Designing a minibinder for a bacterial PIN domain protein

The target was a bacterial PIN domain-containing protein.

Target sequence: MRWLRRADPRVDRSSVLIILDSGPLGLVSNPSAKGPAHDARTWARTRIDAGDRLIVAEVSDYEVRRELERSGKHAGIERLERLGTGLGYLPLSTAMMRIAASLWAEARNSGLPTARDAALDGDVILAAQAQALQAEEPGETIVVATTNVTHLERYVDARLWSDI

Starting binder: MTTSETFDLGIDLLAIRYEQLKKALKTAEGEEAEAIEALMEKLSDFDDEYIDAYDKANTPEGLAYFEYLTRKLYGEINDDVDNLIRAVQ

A model of the two together, with the target as the first chain:
């Protein structure tokens, strides 16, 4: 409900730019009538009604898309594509990949607790997308919605999607 | 009504029925609670099957199966929920 913004026009909450990690993106793109997918779609509607912006990061799109491709879920891919068109979409750039490479090297050199290299790749690419967006939008509050904060919090303002 | 619209309405109906059963479960005990939980599991299985059938409704055979499940939803599934809710009121 948008009442908070209208009920007190002198107190207007700042909108938030919410970048979706693959977990929340997968949940929001899942049409299930039950469980966390249903909750996530309800959450997404509430965020939009409150004036927040949901943004699909290309790395998250890739991670959700590859499983839909593997499973032959054509309508699922169409749902994911509609989300990318209907929400904000943050494509990868060469600059982002170079930032990601630097973050990856720093994590490996610092003795970061082991994750599989592919998992670290996804984390640093998403973090790079978020950092690049923050640099372009320095006055905006940008958060990364995720299901696992600990892998991202050293790089970005990462929050459990349900806490946003 | 398009196949996509039919699917969206069916998912909305399933969500409503889930919430009705969850509410009933909050005050149910014993055999009533077990019956409600069993029906919720049946709806969960149907939800998974319905989504899978919709995702595969790109052939005449796939579409026919999706339409069969749509009839099952508005018939058998709806009746099961209505009967259970009436029984536990």
């Amino acid at each position: 409900m948008r009442w908070l913004r209208r009920a007190d026009p002198r107190v207007d909450r700042s909108s938030v730019l919410i970048i979706l990690d693959s977990g929340p993106l997968g949940l929001v793109s899942n049409p299930s009538a039950k469980g966390p997918a249903h909750d996530a779609r309800t959450w997404a509607r509430t965020r939009i009604d409150a004036g927040d912006r949901l943004i699909v990061a290309e790395v998250s799109d890739y991670e959700v898309r590859r499983e839909l491709e593997r499973s032959g879920k054509h309508a699922g891919i169409e749902r994911l594509e509609r989300l990318g068109t209907g929400l904000g979409y943050l494509p990868l750039s060469t600059a982002m990949m170079r930032i990601a490479a630097s973050l990856w090297a720093e994590a490996r050199n610092s003795g970061l607790p082991t994750a599989r290299d592919a998992a670290l790749d996804g984390d640093v690419i998403l973090a790079a997308q978020a950092q690049a967006l923050q640099a372009e939008e320095p006055g905006e509050t940008i958060v990364v919605a995720t299901t696992n904060v600990t892998h991202l919090e050293r790089y970005v303002d990462a929050r459990l999607w349900s806490d946003i | 009504m398009t196949t996509s619209e039919t699917f969206d309405l069916g998912i909305d109906l399933l969500a409503i029925r889930y919430e009705q059963l969850k509410k009933a479960l909050k005050t149910a005990e014993g055999e009533e609670a077990e019956a409600i939980e069993a029906l919720m599991e049946k709806l969960s299985d149907f939800d998974d099957e319905y989504i899978d059938a919709y995702d595969k409704a790109n052939t005449p055979e796939g579409l026919a199966y999706f339409e069969y499940l749509t009839r099952k939803l508005y018939g058998e599934i709806n009746d099961d929920v209505d009967n259970l809710i009436r029984a536990v009121q």

Every structure and every verdict on binding here came from a computed prediction, and none from a measurement.

Step 1. Ile51Glu, Tyr54Phe and Asp55Glu changed the binder's second helix. Ile51 had rested against the target's Pro31 and Ser32, Tyr54 against its Ala75, and Asp55 had formed a salt bridge with its Arg79. Per the model, these swaps probably lowered affinity, so the starting design remained the running best. No reliable bound structure emerged. Putting a charge where isoleucine had covered a proline ring may have been costly, though any of the swaps could have contributed.

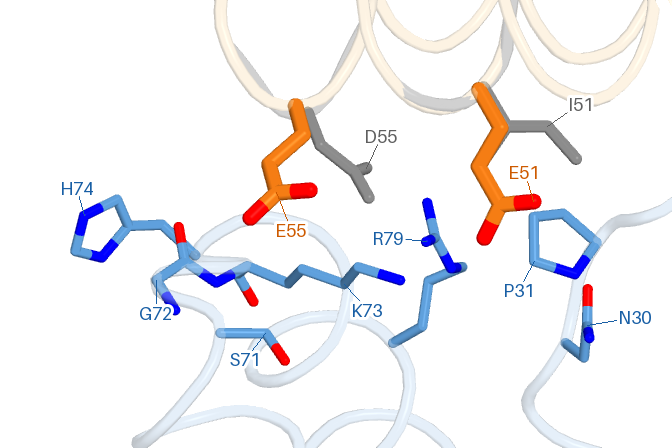
Asp55Glu and Ile51Glu overlaid on the earlier pose near target Pro31, Lys73 and Arg79, with old side chains gray, new ones orange and target residues blue. Here and below, any dashes link polar atoms that lie close in one sampled model; some don't hold up in repeat predictions, and the text doesn't count them.

Step 2. Phe7Leu, Ala15His and Tyr18Trp replaced first-helix residues that had touched the target's Pro31, Ala33 and Lys34, respectively. When they were introduced, the predicted complex was about as tight as before, and they were not kept. His15 hydrogen-bonded to the target's His38 and Ala33 backbone, and binder Ser44 to its Lys34. However, Leu7 made no lasting contact, Trp18 only grazed Lys34, and binder Asp55 lost its salt bridge. Gains and losses may have cancelled out.

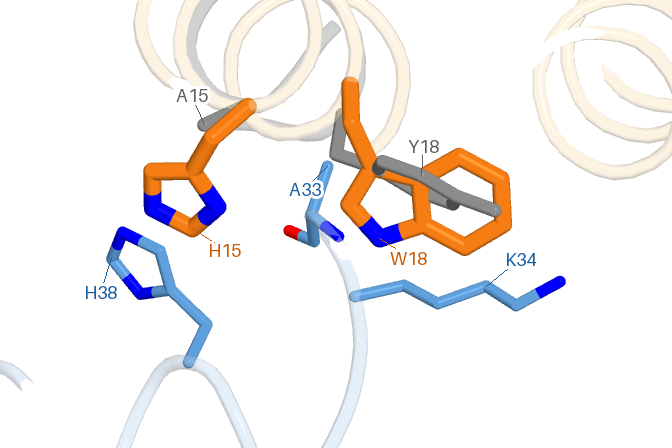
Ala15His and Tyr18Trp beside target Ala33, Lys34 and His38.

Step 3. Asp48Asn, Ile51Val and Asp55Tyr altered the second helix, where the aspartates had paired with target Lys34 and Arg79 and Ile51 had met target Pro31 and Ser32. With these applied, predicted binding was reduced, and the starting design stayed. The variant could not be placed with confidence, but removing negative charges opposite basic residues was a plausible cause.

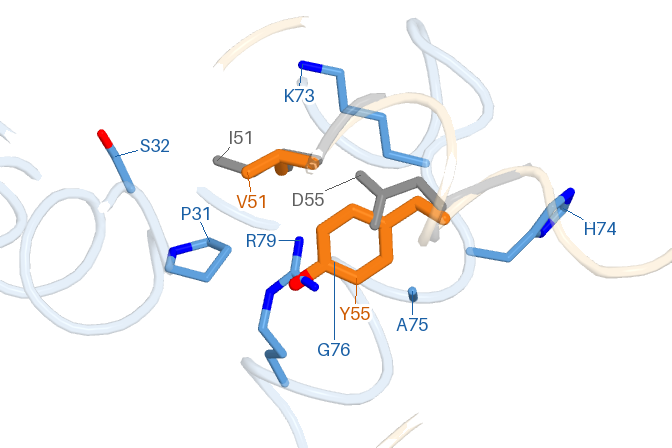
Asp55Tyr and Ile51Val superimposed on the earlier pose, near target Pro31, Ser32 and Arg79.

Step 4. Phe7Leu and Ala15Tyr in the first helix came with Asp55Phe in the second. The old residues had contacted target Pro31, Ala33 and Arg79, in that order. The computed effect on affinity was detrimental, and the swaps were dropped. The binding geometry was uncertain. Phenylalanine cannot form aspartate's salt bridge, and a bulky tyrosine may have fitted poorly in alanine's place.

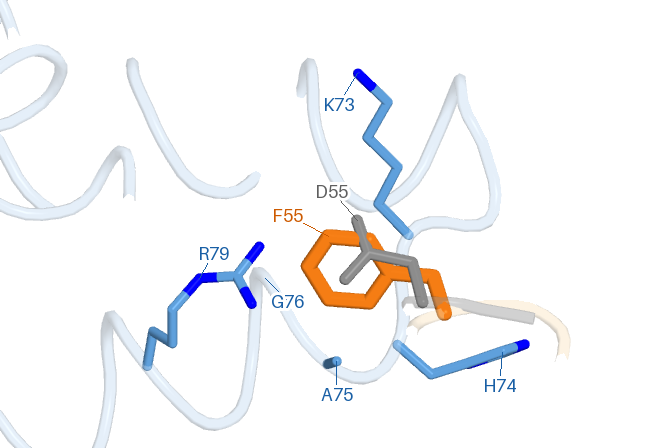
Asp55Phe laid onto the earlier pose, among target Lys73, His74, Ala75 and Arg79.

Step 5. Ile11Met changed a first-helix contact with target Ala33, and Asp47Arg changed a well-connected residue in the second helix. Asp47 had hydrogen-bonded to the target's Ser32 and Ala33 backbone while pairing with its Lys34. With both in place, the binder was predicted to bind worse, and neither was retained. No dependable pose came back. Arginine would bring a positive charge toward the lysine and could not accept hydrogen bonds as aspartate had, which may explain the loss.

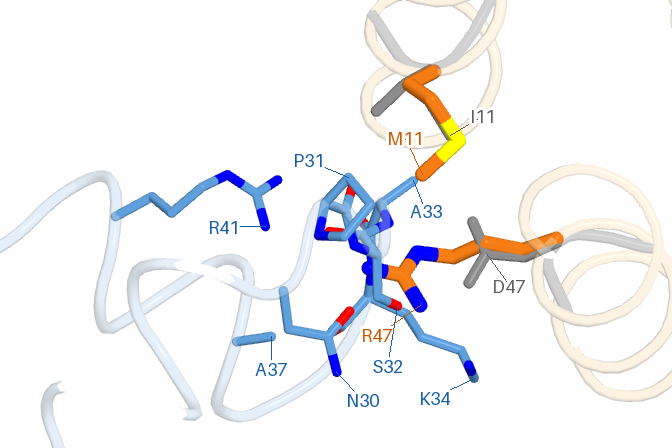
Asp47Arg and Ile11Met overlaid on the earlier pose, by target Ser32, Ala33, Lys34 and Arg41.

Step 6. Ser4Gln and Leu9Ala changed first-helix residues with no stable target contact, while Asp47Glu lengthened the acid holding target Ser32, Ala33 and Lys34. After these swaps, the complex was expected to form far more readily, and this became the running best. Glu47 kept the hydrogen bonds and salt bridge, Gln4 brushed target Arg82, and Ala9 stayed out of contact. Binder Asp55 gained a backbone-to-backbone hydrogen bond with target His74, while binder Ile11 loosened from target Ala33. These modest shifts did not reveal which swap drove so large a gain.

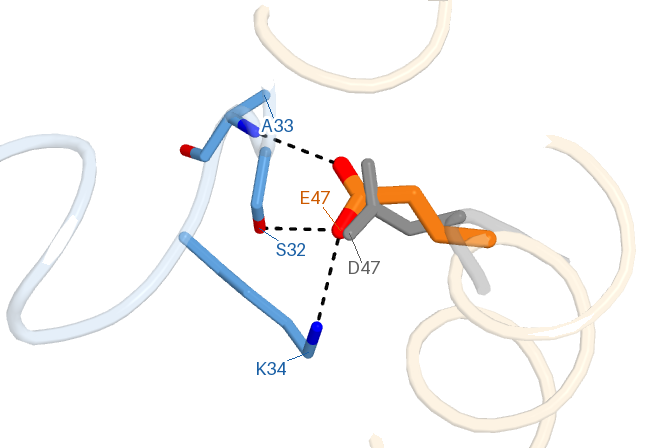
Asp47Glu against target Ser32, Ala33 and Lys34.

Step 7. Glu29Asn changed a binder loop residue with no regular target contact, and Glu47Asp restored the shorter acid facing target Ser32, Ala33 and Lys34. Per the model, the pair probably lowered affinity sharply, leaving the step 6 design as the running best. Asp47 made the same polar bonds as Glu47, binder Ile11 settled back onto target Ala33, and Asn29 remained off the interface. The contacts did not explain the drop.

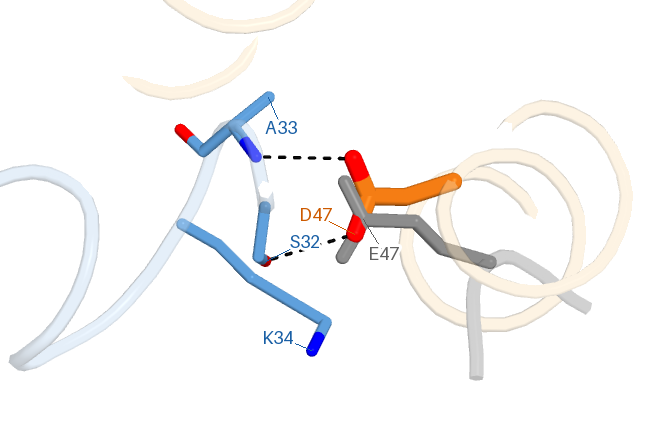
Glu47Asp beside target Ser32, Ala33 and Lys34.

Step 8. Tyr54Arg and Asp55Gly replaced neighbors in the second helix. Tyr54 had leaned on target Ala75, and Asp55 had engaged target Lys73, His74, Ala75 and Arg79. When they were introduced, the modelled complex was much weaker, and both were discarded. There was no trustworthy pose to inspect. Adding a positive charge and removing a negative one probably suited this basic patch poorly, and glycine may also have loosened the helix.

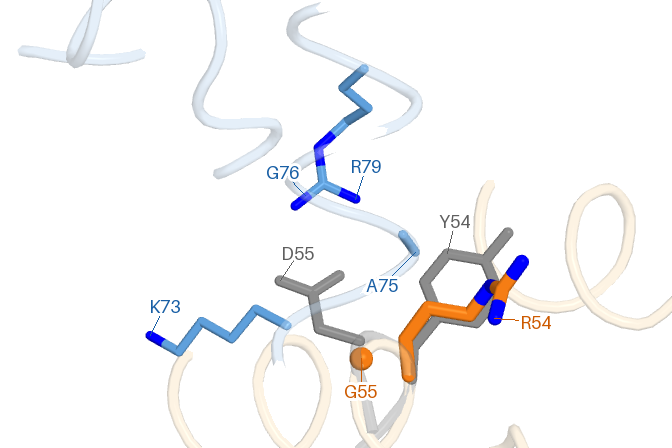
Asp55Gly and Tyr54Arg placed on the earlier pose, near target Lys73, Ala75 and Arg79.

Step 9. Asp52His and Lys56Leu changed second-helix residues beside target Lys73, which Asp52 had skimmed and Lys56 had lain against. With these applied, computed binding was reduced, and the running best was unchanged. His52 held no contact and Leu56 just reached target Ser71 and Gly72, although binder Asp55 added a hydrogen bond from its backbone to target His74. Losing packing and a negative charge near Lys73 may have outweighed that bond.

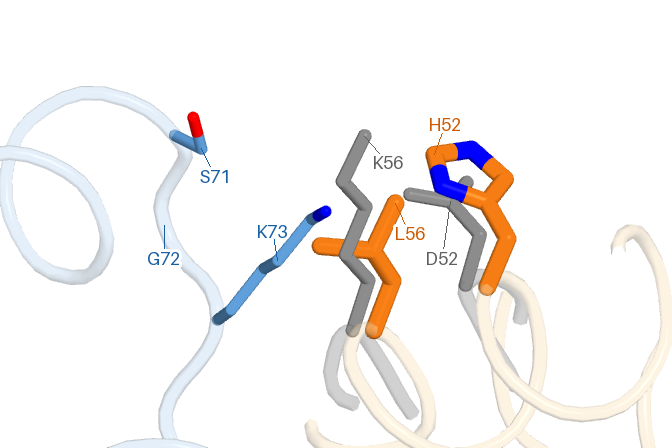
Lys56Leu and Asp52His near target Ser71, Gly72 and Lys73.

Step 10. Ala15Leu in the first helix and Asp52Gln in the second replaced residues that had lightly touched target Ala33 and Lys73, respectively. The predicted effect on affinity was strongly detrimental, and neither was carried forward. The binder's placement was unresolved. Branched leucine may have fitted badly against the target loop, but size alone seemed an incomplete explanation, since histidine had been accommodated there in step 2. The lost charge at binder position 52 was another candidate.

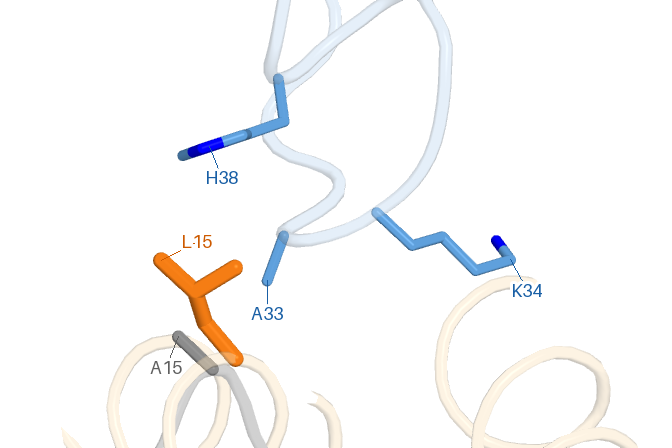
Ala15Leu superimposed on the earlier pose, facing target Ala33, Lys34 and His38.

Step 11. Gln20Glu altered a first-helix residue outside the interface, and Ile51Glu altered the second-helix contact with target Pro31 and Ser32. With these in place, the binder was predicted to bind far worse, so the step 6 design stayed. No convincing complex was found. Together with step 1, this suggested that the proline preferred a nonpolar partner, although Ile51Glu was never tested alone.

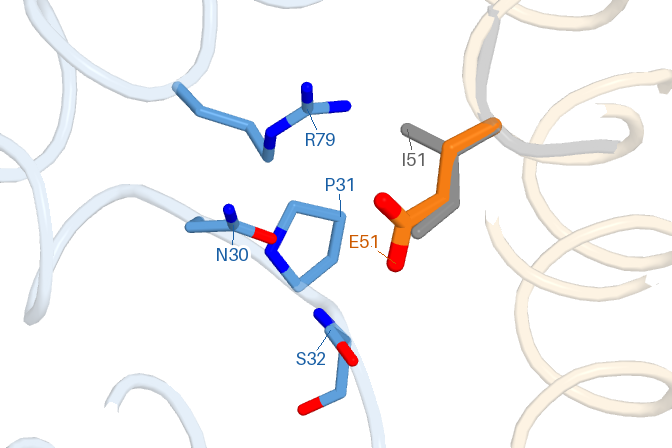
Ile51Glu laid onto the earlier pose, by target Asn30, Pro31, Ser32 and Arg79.

Step 12. Tyr18Val, Ser44Glu and Tyr54Phe spanned the first two helices. Tyr18 had covered target Ala33 and Lys34, Ser44 had touched that same lysine, and Tyr54 had met target Ala75. After these swaps, the complex was expected to form far less readily, and they were set aside. The pose was uncertain. Valine may have been too short to replace the ring alongside the lysine, and an extra acid nearby evidently did not rescue the combination.

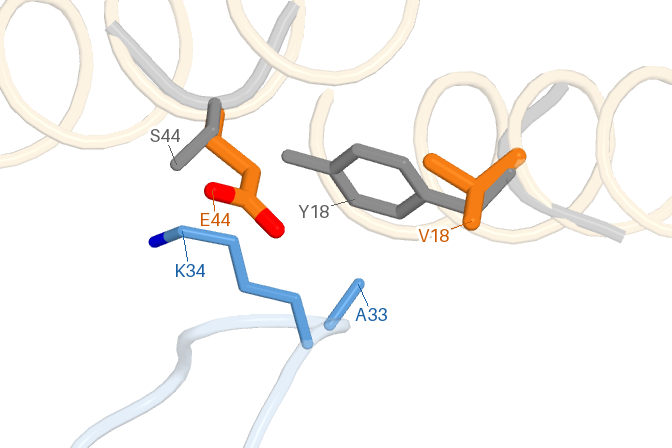
Tyr18Val and Ser44Glu overlaid on the earlier pose, around target Ala33 and Lys34.

Step 13. Phe7Trp enlarged the first-helix ring on target Pro31. In the second helix, Ser44Glu changed a neighbor of target Lys34, and Glu47Met replaced the acid bonded to target Ser32, Ala33 and Lys34. Per the model, these swaps probably cut affinity steeply, and the running best held. No reliable arrangement emerged. Methionine has no carboxylate, so losing the polar network at binder position 47 was a likely contributor.

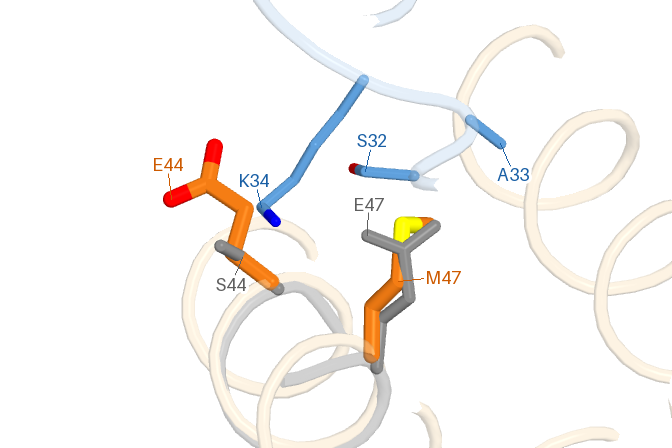
Glu47Met and Ser44Glu placed on the earlier pose, beside target Ser32, Ala33 and Lys34.

Step 14. Ile11Lys changed a first-helix residue that had grazed target Pro31 and Ala33. Ser44Glu and Asp48Glu changed second-helix partners of target Lys34, the former a packing contact and the latter a salt bridge. When they were introduced, the predicted complex was much weaker, and none was kept. The new contacts could not be read reliably. Lysine may have disliked the nonpolar spot, or the longer acids may have crowded Lys34.

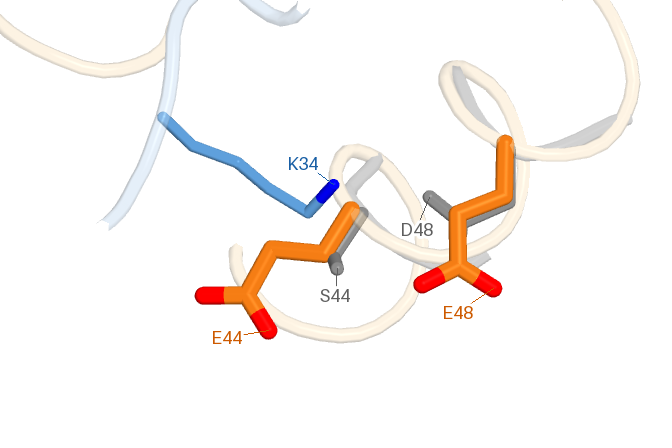
Asp48Glu and Ser44Glu superimposed on the earlier pose, around target Lys34.

Step 15. Gln4Val in the first helix joined Glu47Asp and Ile51Asn in the second. Gln4 had brushed target Arg82, Glu47 had held target Ser32 through Lys34, and Ile51 had sat on target Pro31 and Ser32. With these applied, modelled binding was greatly reduced, and the step 6 design remained. Val4 still grazed Arg82 and Asp47 kept the polar bonds, but Asn51 scarcely reached its partners. Binder Asp8 gained salt bridges to target Arg79 and Arg82, while binder Asp55 lost its bonds to target His74 and Arg79. Poorer packing at position 51 may have contributed to the decline.

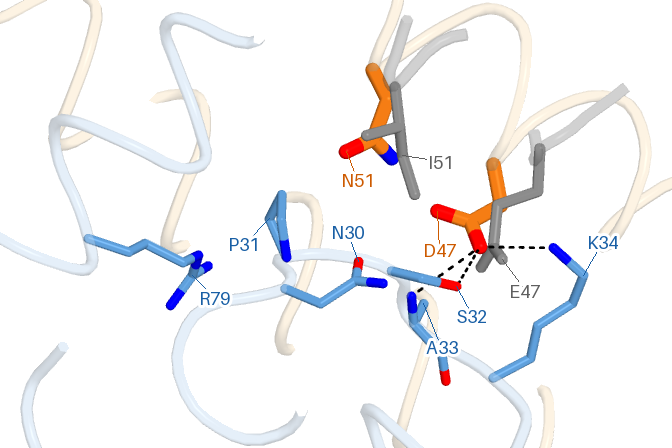
Glu47Asp and Ile51Asn near target Pro31, Ser32, Ala33, Lys34 and Arg79.

Step 16. Tyr18Val shortened the first-helix residue lying on target Ala33 and Lys34, and Tyr74Phe changed a third-helix residue with no persistent target contact. The expected effect on affinity was severely detrimental, and both were dropped. The model settled on no clear pose. As in step 12, the missing ring at binder position 18 was a plausible cause, though Tyr74Phe might have affected the binder's own fold.

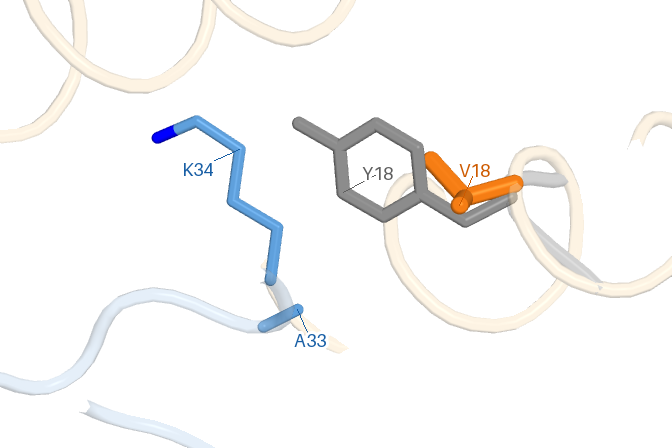
Tyr18Val laid onto the earlier pose, next to target Ala33 and Lys34.

Step 17. Glu37Gln and Glu47Asp both fell in the second helix. Glu37 had made no lasting target contact, whereas Glu47 had bonded to target Ser32, Ala33 and Lys34. With both in place, the binder was predicted to bind far better, and it became the running best. Asp47 preserved those bonds and Gln37 stayed off the interface. Binder Gln4 gained a hydrogen bond and packing with target Glu78, and binder Phe7 reached target Ala75, while binder Tyr18 and Asp55 gave up some contacts. Since Glu47Asp had also accompanied large losses in steps 7 and 15, the shorter acid alone seemed an unlikely explanation. The combination may have subtly reseated the binder.

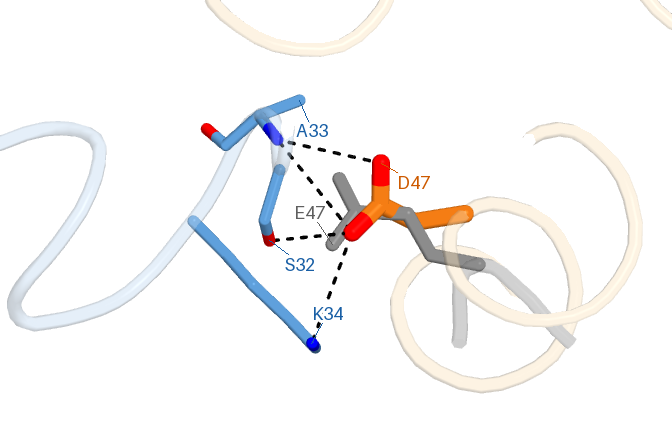
Glu47Asp facing target Ser32, Ala33 and Lys34.

The step 17 design was the best overall, with a confidently modelled interface and far better predicted binding than the start. It carried Ser4Gln, Leu9Ala and Glu37Gln, with position 47 back at its original aspartate.

Final binder: MTTQETFDAGIDLLAIRYEQLKKALKTAEGEEAEAIQALMEKLSDFDDEYIDAYDKANTPEGLAYFEYLTRKLYGEINDDVDNLIRAVQ

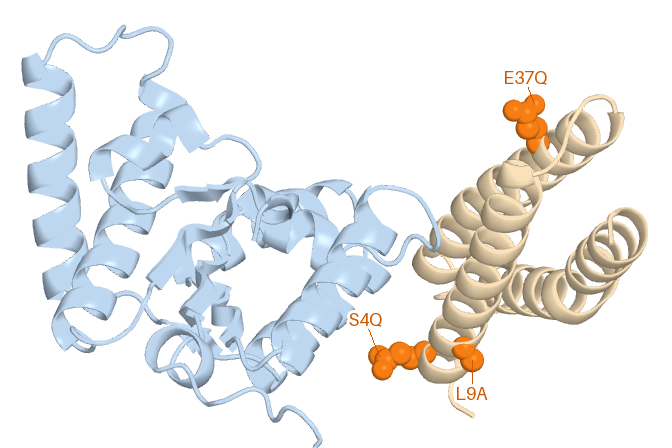
The whole final complex, with the target pale blue, the binder pale orange and side chains that differ from the start as orange spheres.

The predictions favored a binder that gripped the target's loop from Pro31 to Lys34 with both acids and nonpolar surfaces. An acid at binder position 47 supplied hydrogen bonds and a salt bridge, with aspartate or glutamate serving depending on context, and Asp48 also paired with target Lys34. Around them, the binder's aromatic Phe7 and Tyr18, aliphatic Ile11 and Ile51, and small Ala15 and Ser44 provided the packing.

Along the target's stretch from Lys73 to Arg82, the favored design was more polar. Binder Gln4 hydrogen-bonded to target Glu78 and Arg82, and binder Asp8 paired with target Arg79 and Arg82. Binder Tyr54 lay on target Ala75 and bonded to Glu78, while binder Asp55 bonded to the backbone of target His74 and Ala75.

The predictions disfavored designs that removed the acids at binder positions 47, 48, 52 or 55, made position 51 polar, shrank Tyr18 to valine or put glutamate at position 44. Those swaps always came with others, so each is a caution and none a proven rule.